Editing a minibinder against a phage tail collar domain

The binder covers a surface made mostly of loops on a phage tail collar domain-containing protein from Enterobacterales. Positively charged side chains flank a small, largely nonpolar patch there, and the first two helices of the 71-residue binder lie across it. All structures and binding changes here come from computer prediction, not from experiment.

Target sequence: MGEGSALPVGVPVPWPTATPPAGWLKCDGRTFTKEQYPVLARVYPTLRLPDLRGEFIRGWDDGRGVDAGRQLLSSQGDAIRNIEGFADGGIGMSFDAIRGAFYDAGTRSARMPNNTTTIDKTDDLGFDASRVVPTANENRPRNIAFNYIVRAA

Starting binder: SENERKADEQFERIVGYNELAEKRGSQRLAALVYQGAILYWNYVDNKLPIDDEYFARVNAIEDQILAIVRQ

Predicted complex (target, then binder):
Amino acid sequence: MGEGSALPVGVPVPWPTATPPAGWLKCDGRTFTKEQYPVLARVYPTLRLPDLRGEFIRGWDDGRGVDAGRQLLSSQGDAIRNIEGFADGGIGMSFDAIRGAFYDAGTRSARMPNNTTTIDKTDDLGFDASRVVPTANENRPRNIAFNYIVRAA
Amino acid sequence: SENERKADEQFERIVGYNELAEKRGSQRLAALVYQGAILYWNYVDNKLPIDDEYFARVNAIEDQILAIVRQ
Repeated sequence: MGEGSALPVGVPVPWPTATPPAGWLKCDGRTFTKEQYPVLARVYPTLRLPDLRGEFIRGWDDGRGVDAGRQLLSSQGDAIRNIEGFADGGIGMSFDAIRGAFYDAGTRSARMPNNTTTIDKTDDLGFDASRVVPTANENRPRNIAFNYIVRAA
Repeated sequence: SENERKADEQFERIVGYNELAEKRGSQRLAALVYQGAILYWNYVDNKLPIDDEYFARVNAIEDQILAIVRQ
């Protein structure tokens, strides 16, 4: 039984087990009808709960400029700031040291300028962030997973 | 009233496009469905007349939805 100011209908809250309590729904993208849950329909006007599985909730930008133009309830994929690099090597160079995310990708033959002779002088440079930081298919903070559930009525 | 019945039927049609928006991964289609839904609820909740101005606005949204759906 809900109380006036404690937990409004439709507020997502963390729940630590797989099955919501009676009267609550998992935020898994399910639809519902305005006849079934008329108060919830005014909170989620398209008659659908957001799918919060695997999502982080962030504060709505609302003109602050951190996430400009962001629409409530929209999804956003992960991103990082750009990583740039530059290397400028000449024919006949080799690296004295390679460390960190860069690694020796091997030796390849290179043709000397103005000559048909090839030489095995150039080390291939590789880059692999996983050599120095944990990587995954998405960027993410450390986290503990909960269900997100809403009181339906 | 007849206008209220028509508006309700159109609302149900518009929100029904949520399934297609999800299937296609179309954020623009999802945004249009949301716009149509909040327009409907704004009129219903504030007891505004469902009149030609309402239908002009909601029909413009549905026209954009249909243009995307046909792609």

The first mutant changes binder Glu19 to Asp and Asp45 to Glu. Glu19, in helix 1, has no steady partner, while Asp45, in helix 2, forms a salt bridge with target Arg42. These edits leave predicted binding about as it is. Asp19 gains a bridge to target Arg48, to no evident benefit, and Glu45 keeps the one to Arg42, so either acid seems to serve there. The starting design remains the baseline.

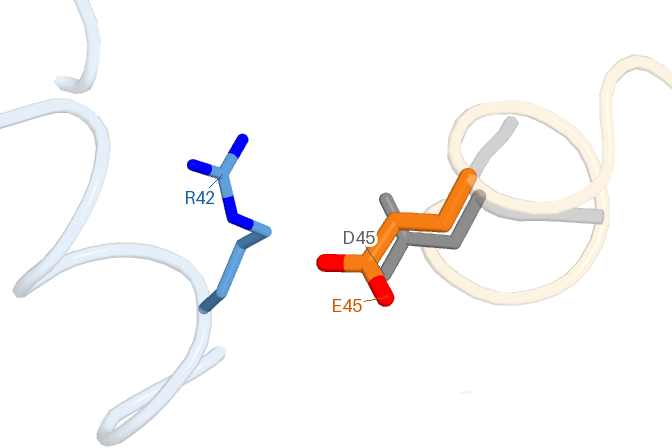
Binder Asp45 to Glu beside target Arg42, with the old side chain gray, the new one orange and the target blue. Each close-up shows one of several predicted models, with close polar atoms joined by dashes; some don't hold up in repeat predictions, and the text doesn't count them.

Next, Asn18 to Asp, Glu19 to Asp and Ala30 to His enter the binder. Only Asn18 has a steady contact, a hydrogen bond to target Thr46. The edits make predicted binding stronger, and the mutant becomes the baseline. Asp18 bridges to target Arg48, which Asp19 only grazes. His30 hydrogen-bonds to the target's Leu72 backbone and rests against Leu73 and Ser74. Charge pairing and a longer reach probably help, though neither is tested alone.

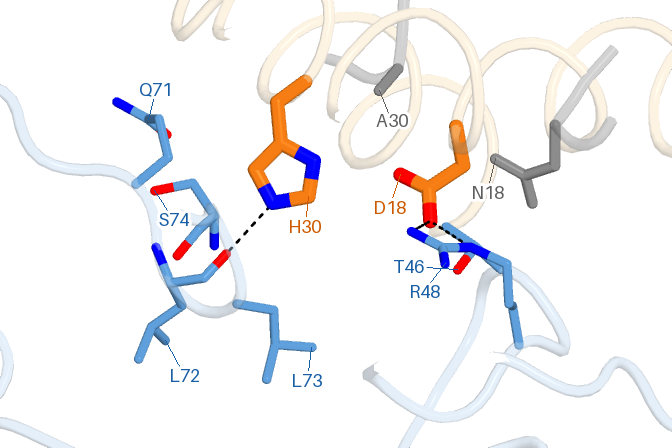
Binder Ala30 to His and Asn18 to Asp, with target Thr46, Arg48 and Gln71 through Ser74.

Binder helix 2 then takes Gln27 to Ala, Tyr34 to Gln and Ala37 to Asn. Gln27 hydrogen-bonds to target Gln71 and Ser74, and the others lie against target Pro45. When these edits are introduced, the predicted complex is far weaker, with no reliable placement of the binder. Lost hydrogen bonds and polar groups beside the proline ring may be responsible.

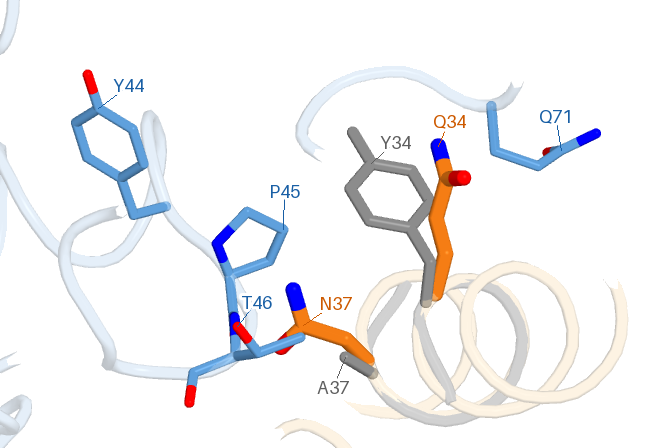
Binder Ala37 to Asn and Tyr34 to Gln, laid onto the baseline pose near target Pro45, Thr46 and Gln71.

Another mutant combines Asp18 to Ala, His30 to Gly and Tyr34 to Gln, replacing partners of target Arg48, the Leu72 loop and Pro45, respectively. These binder edits greatly weaken predicted binding. The new residues merely brush the target, and binder Gln27 loses its hydrogen bonds too, suggesting that neighboring contacts support one another.

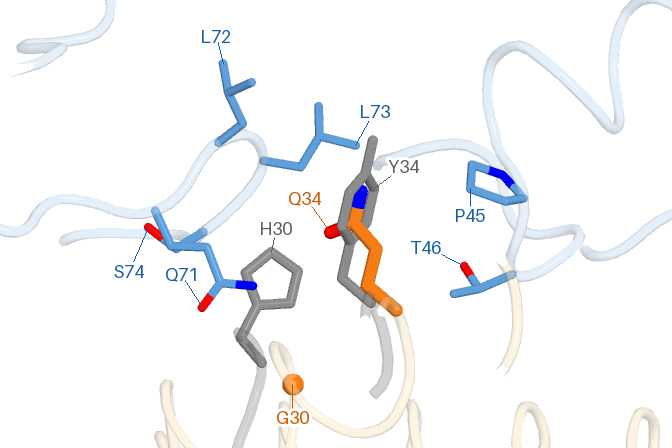
Binder His30 to Gly and Tyr34 to Gln, with target Pro45, Thr46 and Gln71 through Ser74.

Binder Val15 to Ile, Tyr34 to His and Asp45 to Glu alter residues touching target Thr46, Pro45 and Arg42, respectively. Together they make modelled binding stronger and are carried forward. Ile15 reaches target Leu47 as well as Thr46, His34 shifts to Thr46, and Glu45 keeps the salt bridge. Isoleucine's extra carbon may cover the nonpolar patch better, but its share of the gain is unknown.

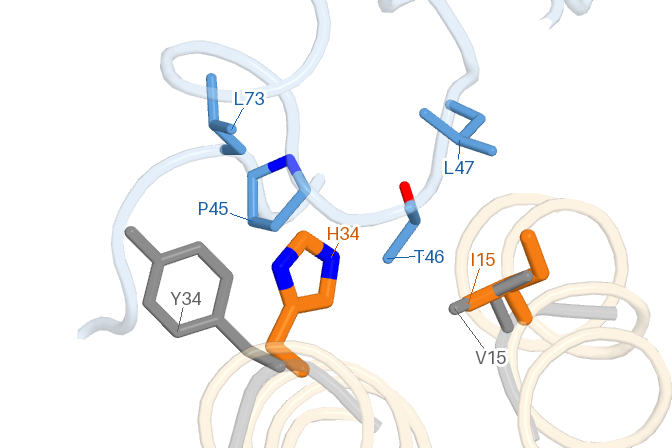
Binder Val15 to Ile and Tyr34 to His, with target Pro45, Thr46, Leu47 and Leu73.

The next binder edits are Asp18 to Phe, Glu22 to Tyr and Gln27 to Asn. Both acids pair with target Arg48, and Gln27 bonds to target Gln71 and Ser74. With these in place, the computed complex is much weaker. Phe18 still lies against Thr46 and Arg48, but Tyr22 finds no steady partner and the shorter Asn27 hardly reaches Ser74. Aromatic packing seems a poor substitute for charge pairing here.

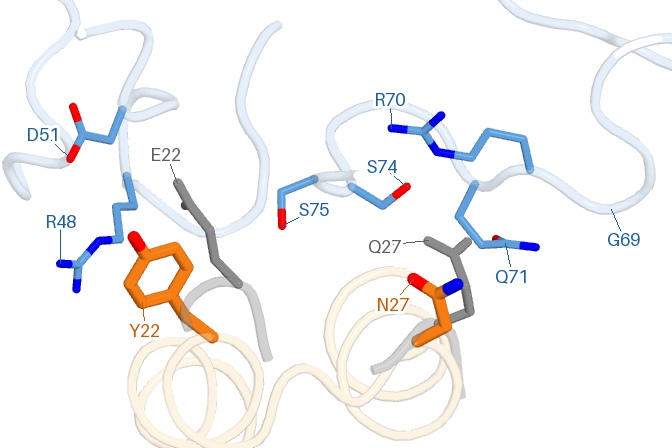
Binder Gln27 to Asn and Glu22 to Tyr, with target Arg48, Asp51, Gln71, Ser74 and Ser75.

Binder Ile15 to Trp, Glu22 to Asp and Ala31 to Tyr come together. On the target, Ile15 touches Thr46 and Leu47, Glu22 pairs with Arg48, and Ala31 meets Gln71. The edits sharply weaken predicted binding, leaving the binder's position uncertain. Large rings may not fit where smaller side chains already meet the target.

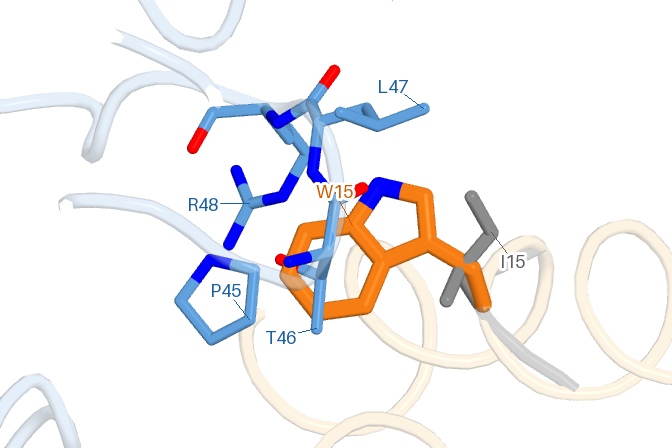
Binder Ile15 to Trp, overlaid on the baseline pose beside target Pro45 through Arg48.

Another mutant changes binder Phe11 to Asp, Trp41 to Phe and Glu45 to Arg. Phe11 covers target Leu47, and Glu45 pairs with target Arg42. Trp41 lies against target Lys34, Ala41 and Pro45, bonding to the proline's backbone. The combination makes expected binding far weaker. No dependable pose emerges, but lost nonpolar cover, loss of tryptophan's hydrogen bond and repulsion between arginines are all plausible causes.

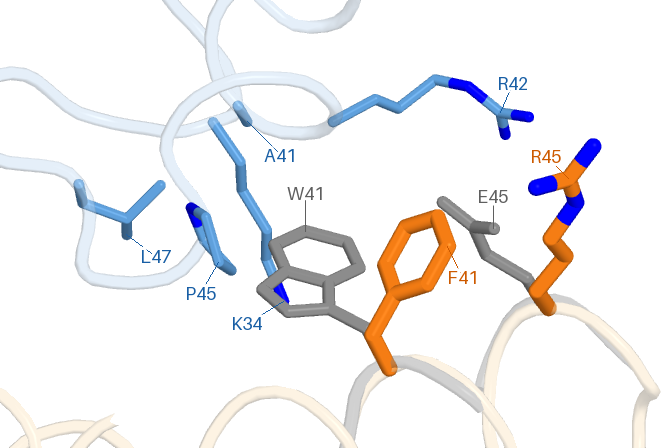
Binder Trp41 to Phe and Glu45 to Arg, placed on the baseline pose with target Lys34, Ala41, Arg42 and Pro45.

Binder Asp19 to Glu and Ala37 to Tyr replace a residue that skims target Arg48 and one that sits against target Pro45. Once they are introduced, the predicted complex is far weaker and its arrangement unclear. Since the starting design accommodates Glu19, crowding by tyrosine is the likelier cause.

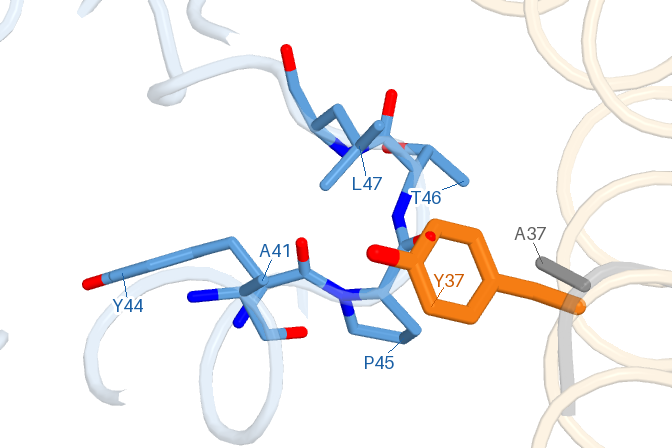
Binder Ala37 to Tyr, laid onto the baseline pose near target Tyr44, Pro45 and Thr46.

Next come binder Glu22 to Lys, Tyr40 to Val and Glu45 to Gln. The glutamates bridge to target Arg48 and Arg42, and Tyr40 hydrogen-bonds to target Lys34. These edits severely weaken modelled binding and yield no trustworthy pose. Reversing one charge, neutralizing another and removing a hydroxyl probably spoils the match to this basic surface.

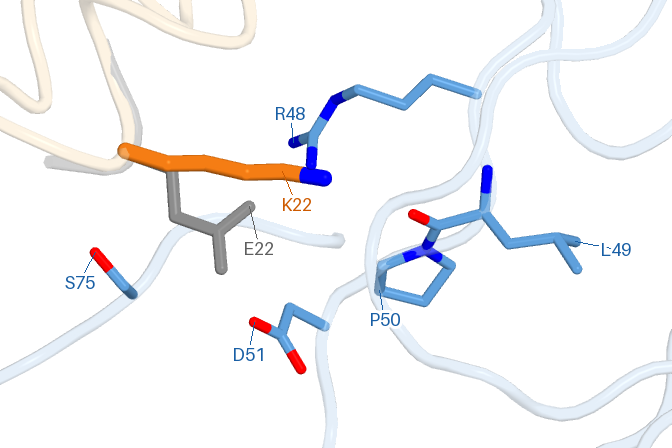
Binder Glu22 to Lys, overlaid on the baseline pose with target Arg48, Asp51 and Ser75.

Gly16 to Lys, in binder helix 1, and Ser26 to Asp, in the following loop, change residues without steady target contacts. The pair makes predicted binding stronger and joins the baseline. Neither new residue engages the target, though binder Glu22 gains a hydrogen bond to the backbone of target Asp51 and binder Gln27 loses its bond to target Gln71. The contacts offer no clear explanation; replacing glycine may steady the helix.

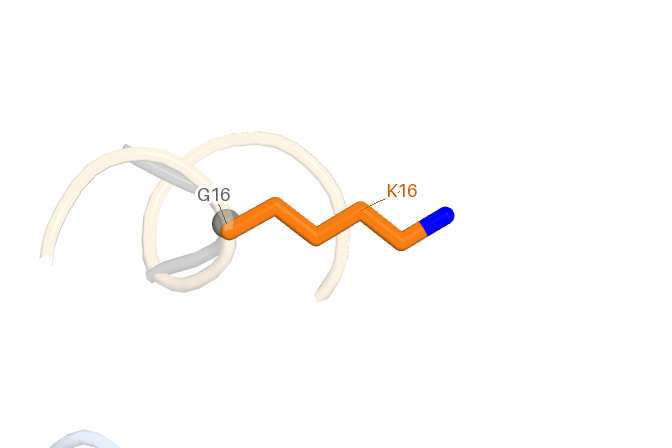
Binder Gly16 to Lys, with no target residue near enough to draw.

The binder then takes Glu12 to Asp, Ala37 to Thr and Glu45 to Arg. On the target, Glu12 grazes Leu47, Ala37 meets Pro45 and Glu45 pairs with Arg42. With these edits, the computed complex is much weaker and cannot be placed reliably. Charge repulsion and a branched side chain against the proline could both contribute.

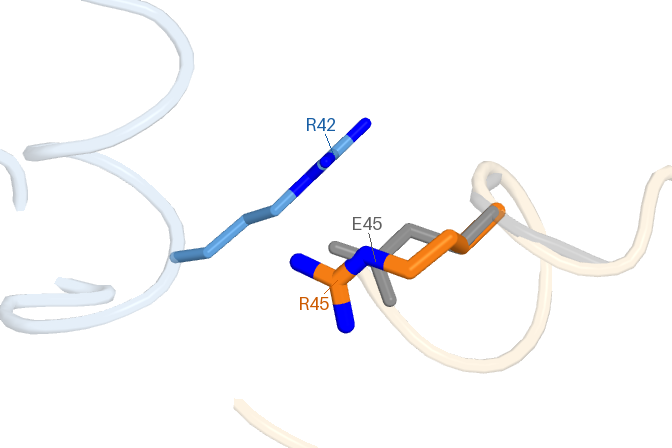
Binder Glu45 to Arg, placed on the baseline pose beside target Arg42.

Ile15 to Val, Ala37 to Ser and Tyr40 to Ser alter the binder's contacts with the target's Pro45 to Leu47 patch and Lys34. They greatly weaken predicted binding, and the pose is unresolved. Val15 is tolerated in earlier designs, so suspicion falls more on the serines, one adding polarity beside Pro45 and the other probably too short to reach Lys34.

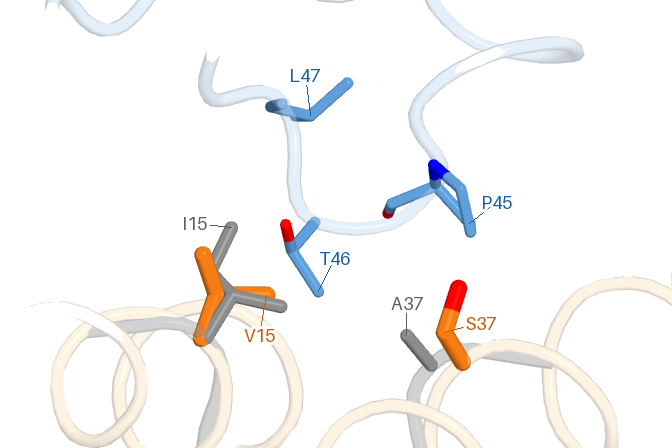
Binder Ala37 to Ser and Ile15 to Val, laid onto the baseline pose with target Pro45, Thr46 and Leu47.

Gln35 to Glu, in binder helix 2, and Glu53 to Lys, in helix 3, replace residues with no lasting hold on the target. They make little difference to expected binding, and the baseline stays. The new side chains also lack target partners, which probably explains why.

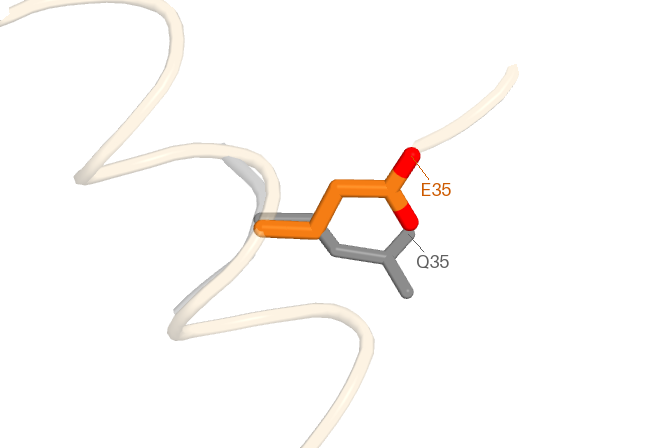
Binder Gln35 to Glu, with no target residue close enough to show.

Another mutant carries binder Asp18 to Tyr, Asp19 to Gly and Tyr40 to Gln. Both aspartates now bridge to target Arg48, while Tyr40 bonds to target Lys34. When the edits are made, the predicted complex is far weaker, with no well-defined pose. Stripping acids from around Arg48 is a likely cause, and glycine may also loosen the helix.

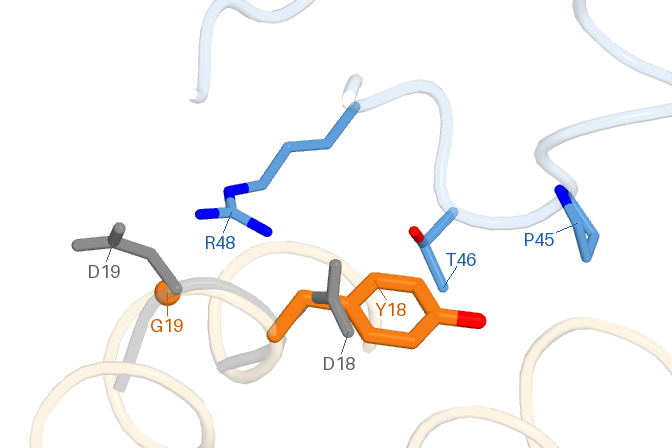
Binder Asp18 to Tyr and Asp19 to Gly, overlaid on the baseline pose with target Pro45, Thr46 and Arg48.

Asp18 to Asn, His30 to Ala and His34 to Tyr restore starting binder residues. On the target, Asp18 holds Thr46 and Arg48, His30 lies along Gln71 through Ser74, and His34 touches Thr46 and Leu73. The edits sharply weaken computed binding. Asn18 keeps the hydrogen bond to Thr46 but lacks the salt bridge, Ala30 loses the loop, and Tyr34 returns to Pro45. Binder Glu22 also lets go of target Asp51 and Ser75, so the replaced residues probably help seat that end of the interface.

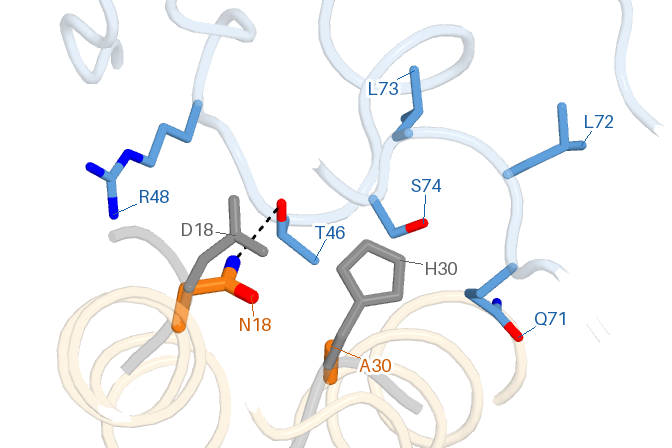
Binder Asp18 to Asn and His30 to Ala, with target Thr46, Arg48 and Gln71 through Ser74.

The best design carries Val15 to Ile, Gly16 to Lys, Asn18 to Asp, Glu19 to Asp, Ser26 to Asp, Ala30 to His, Tyr34 to His and Asp45 to Glu. Its interface is confidently modelled, and its predicted binding is far stronger than at the start.

Final binder: SENERKADEQFERIIKYDDLAEKRGDQRLHALVHQGAILYWNYVENKLPIDDEYFARVNAIEDQILAIVRQ

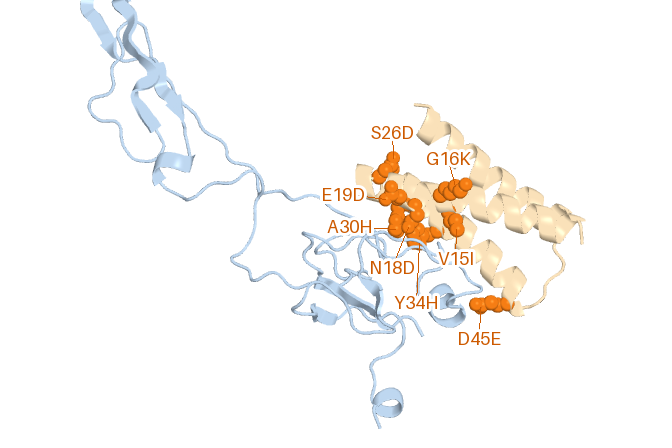
The final complex, with the target pale blue, the binder pale orange and side chains that differ from the start as orange spheres.

The predictions favor a binder that meets this target's arginines with acids: Asp18, Asp19 and Glu22 around target Arg48, and either acid at position 45 for target Arg42. Between them, nonpolar binder Phe11, Ile15, Ala37 and Trp41 cover the target's Pro45 to Leu47 patch, with His34 alongside. Hydrogen-bonding side chains with enough reach secure the edges, binder Gln27 and His30 at the target's Gln71 to Ser75 loop and binder Tyr40 at target Lys34. Binder Lys16 and Asp26 are favored as a pair, apparently indirectly.

The predictions disfavor positive charge at binder positions 22 and 45, large rings at 15, 18, 22 and 31, anything larger or more polar than alanine at 37, and shorter side chains at 27, 30 and 40. Because every mutant combines edits, these preferences are inferred from groups of changes.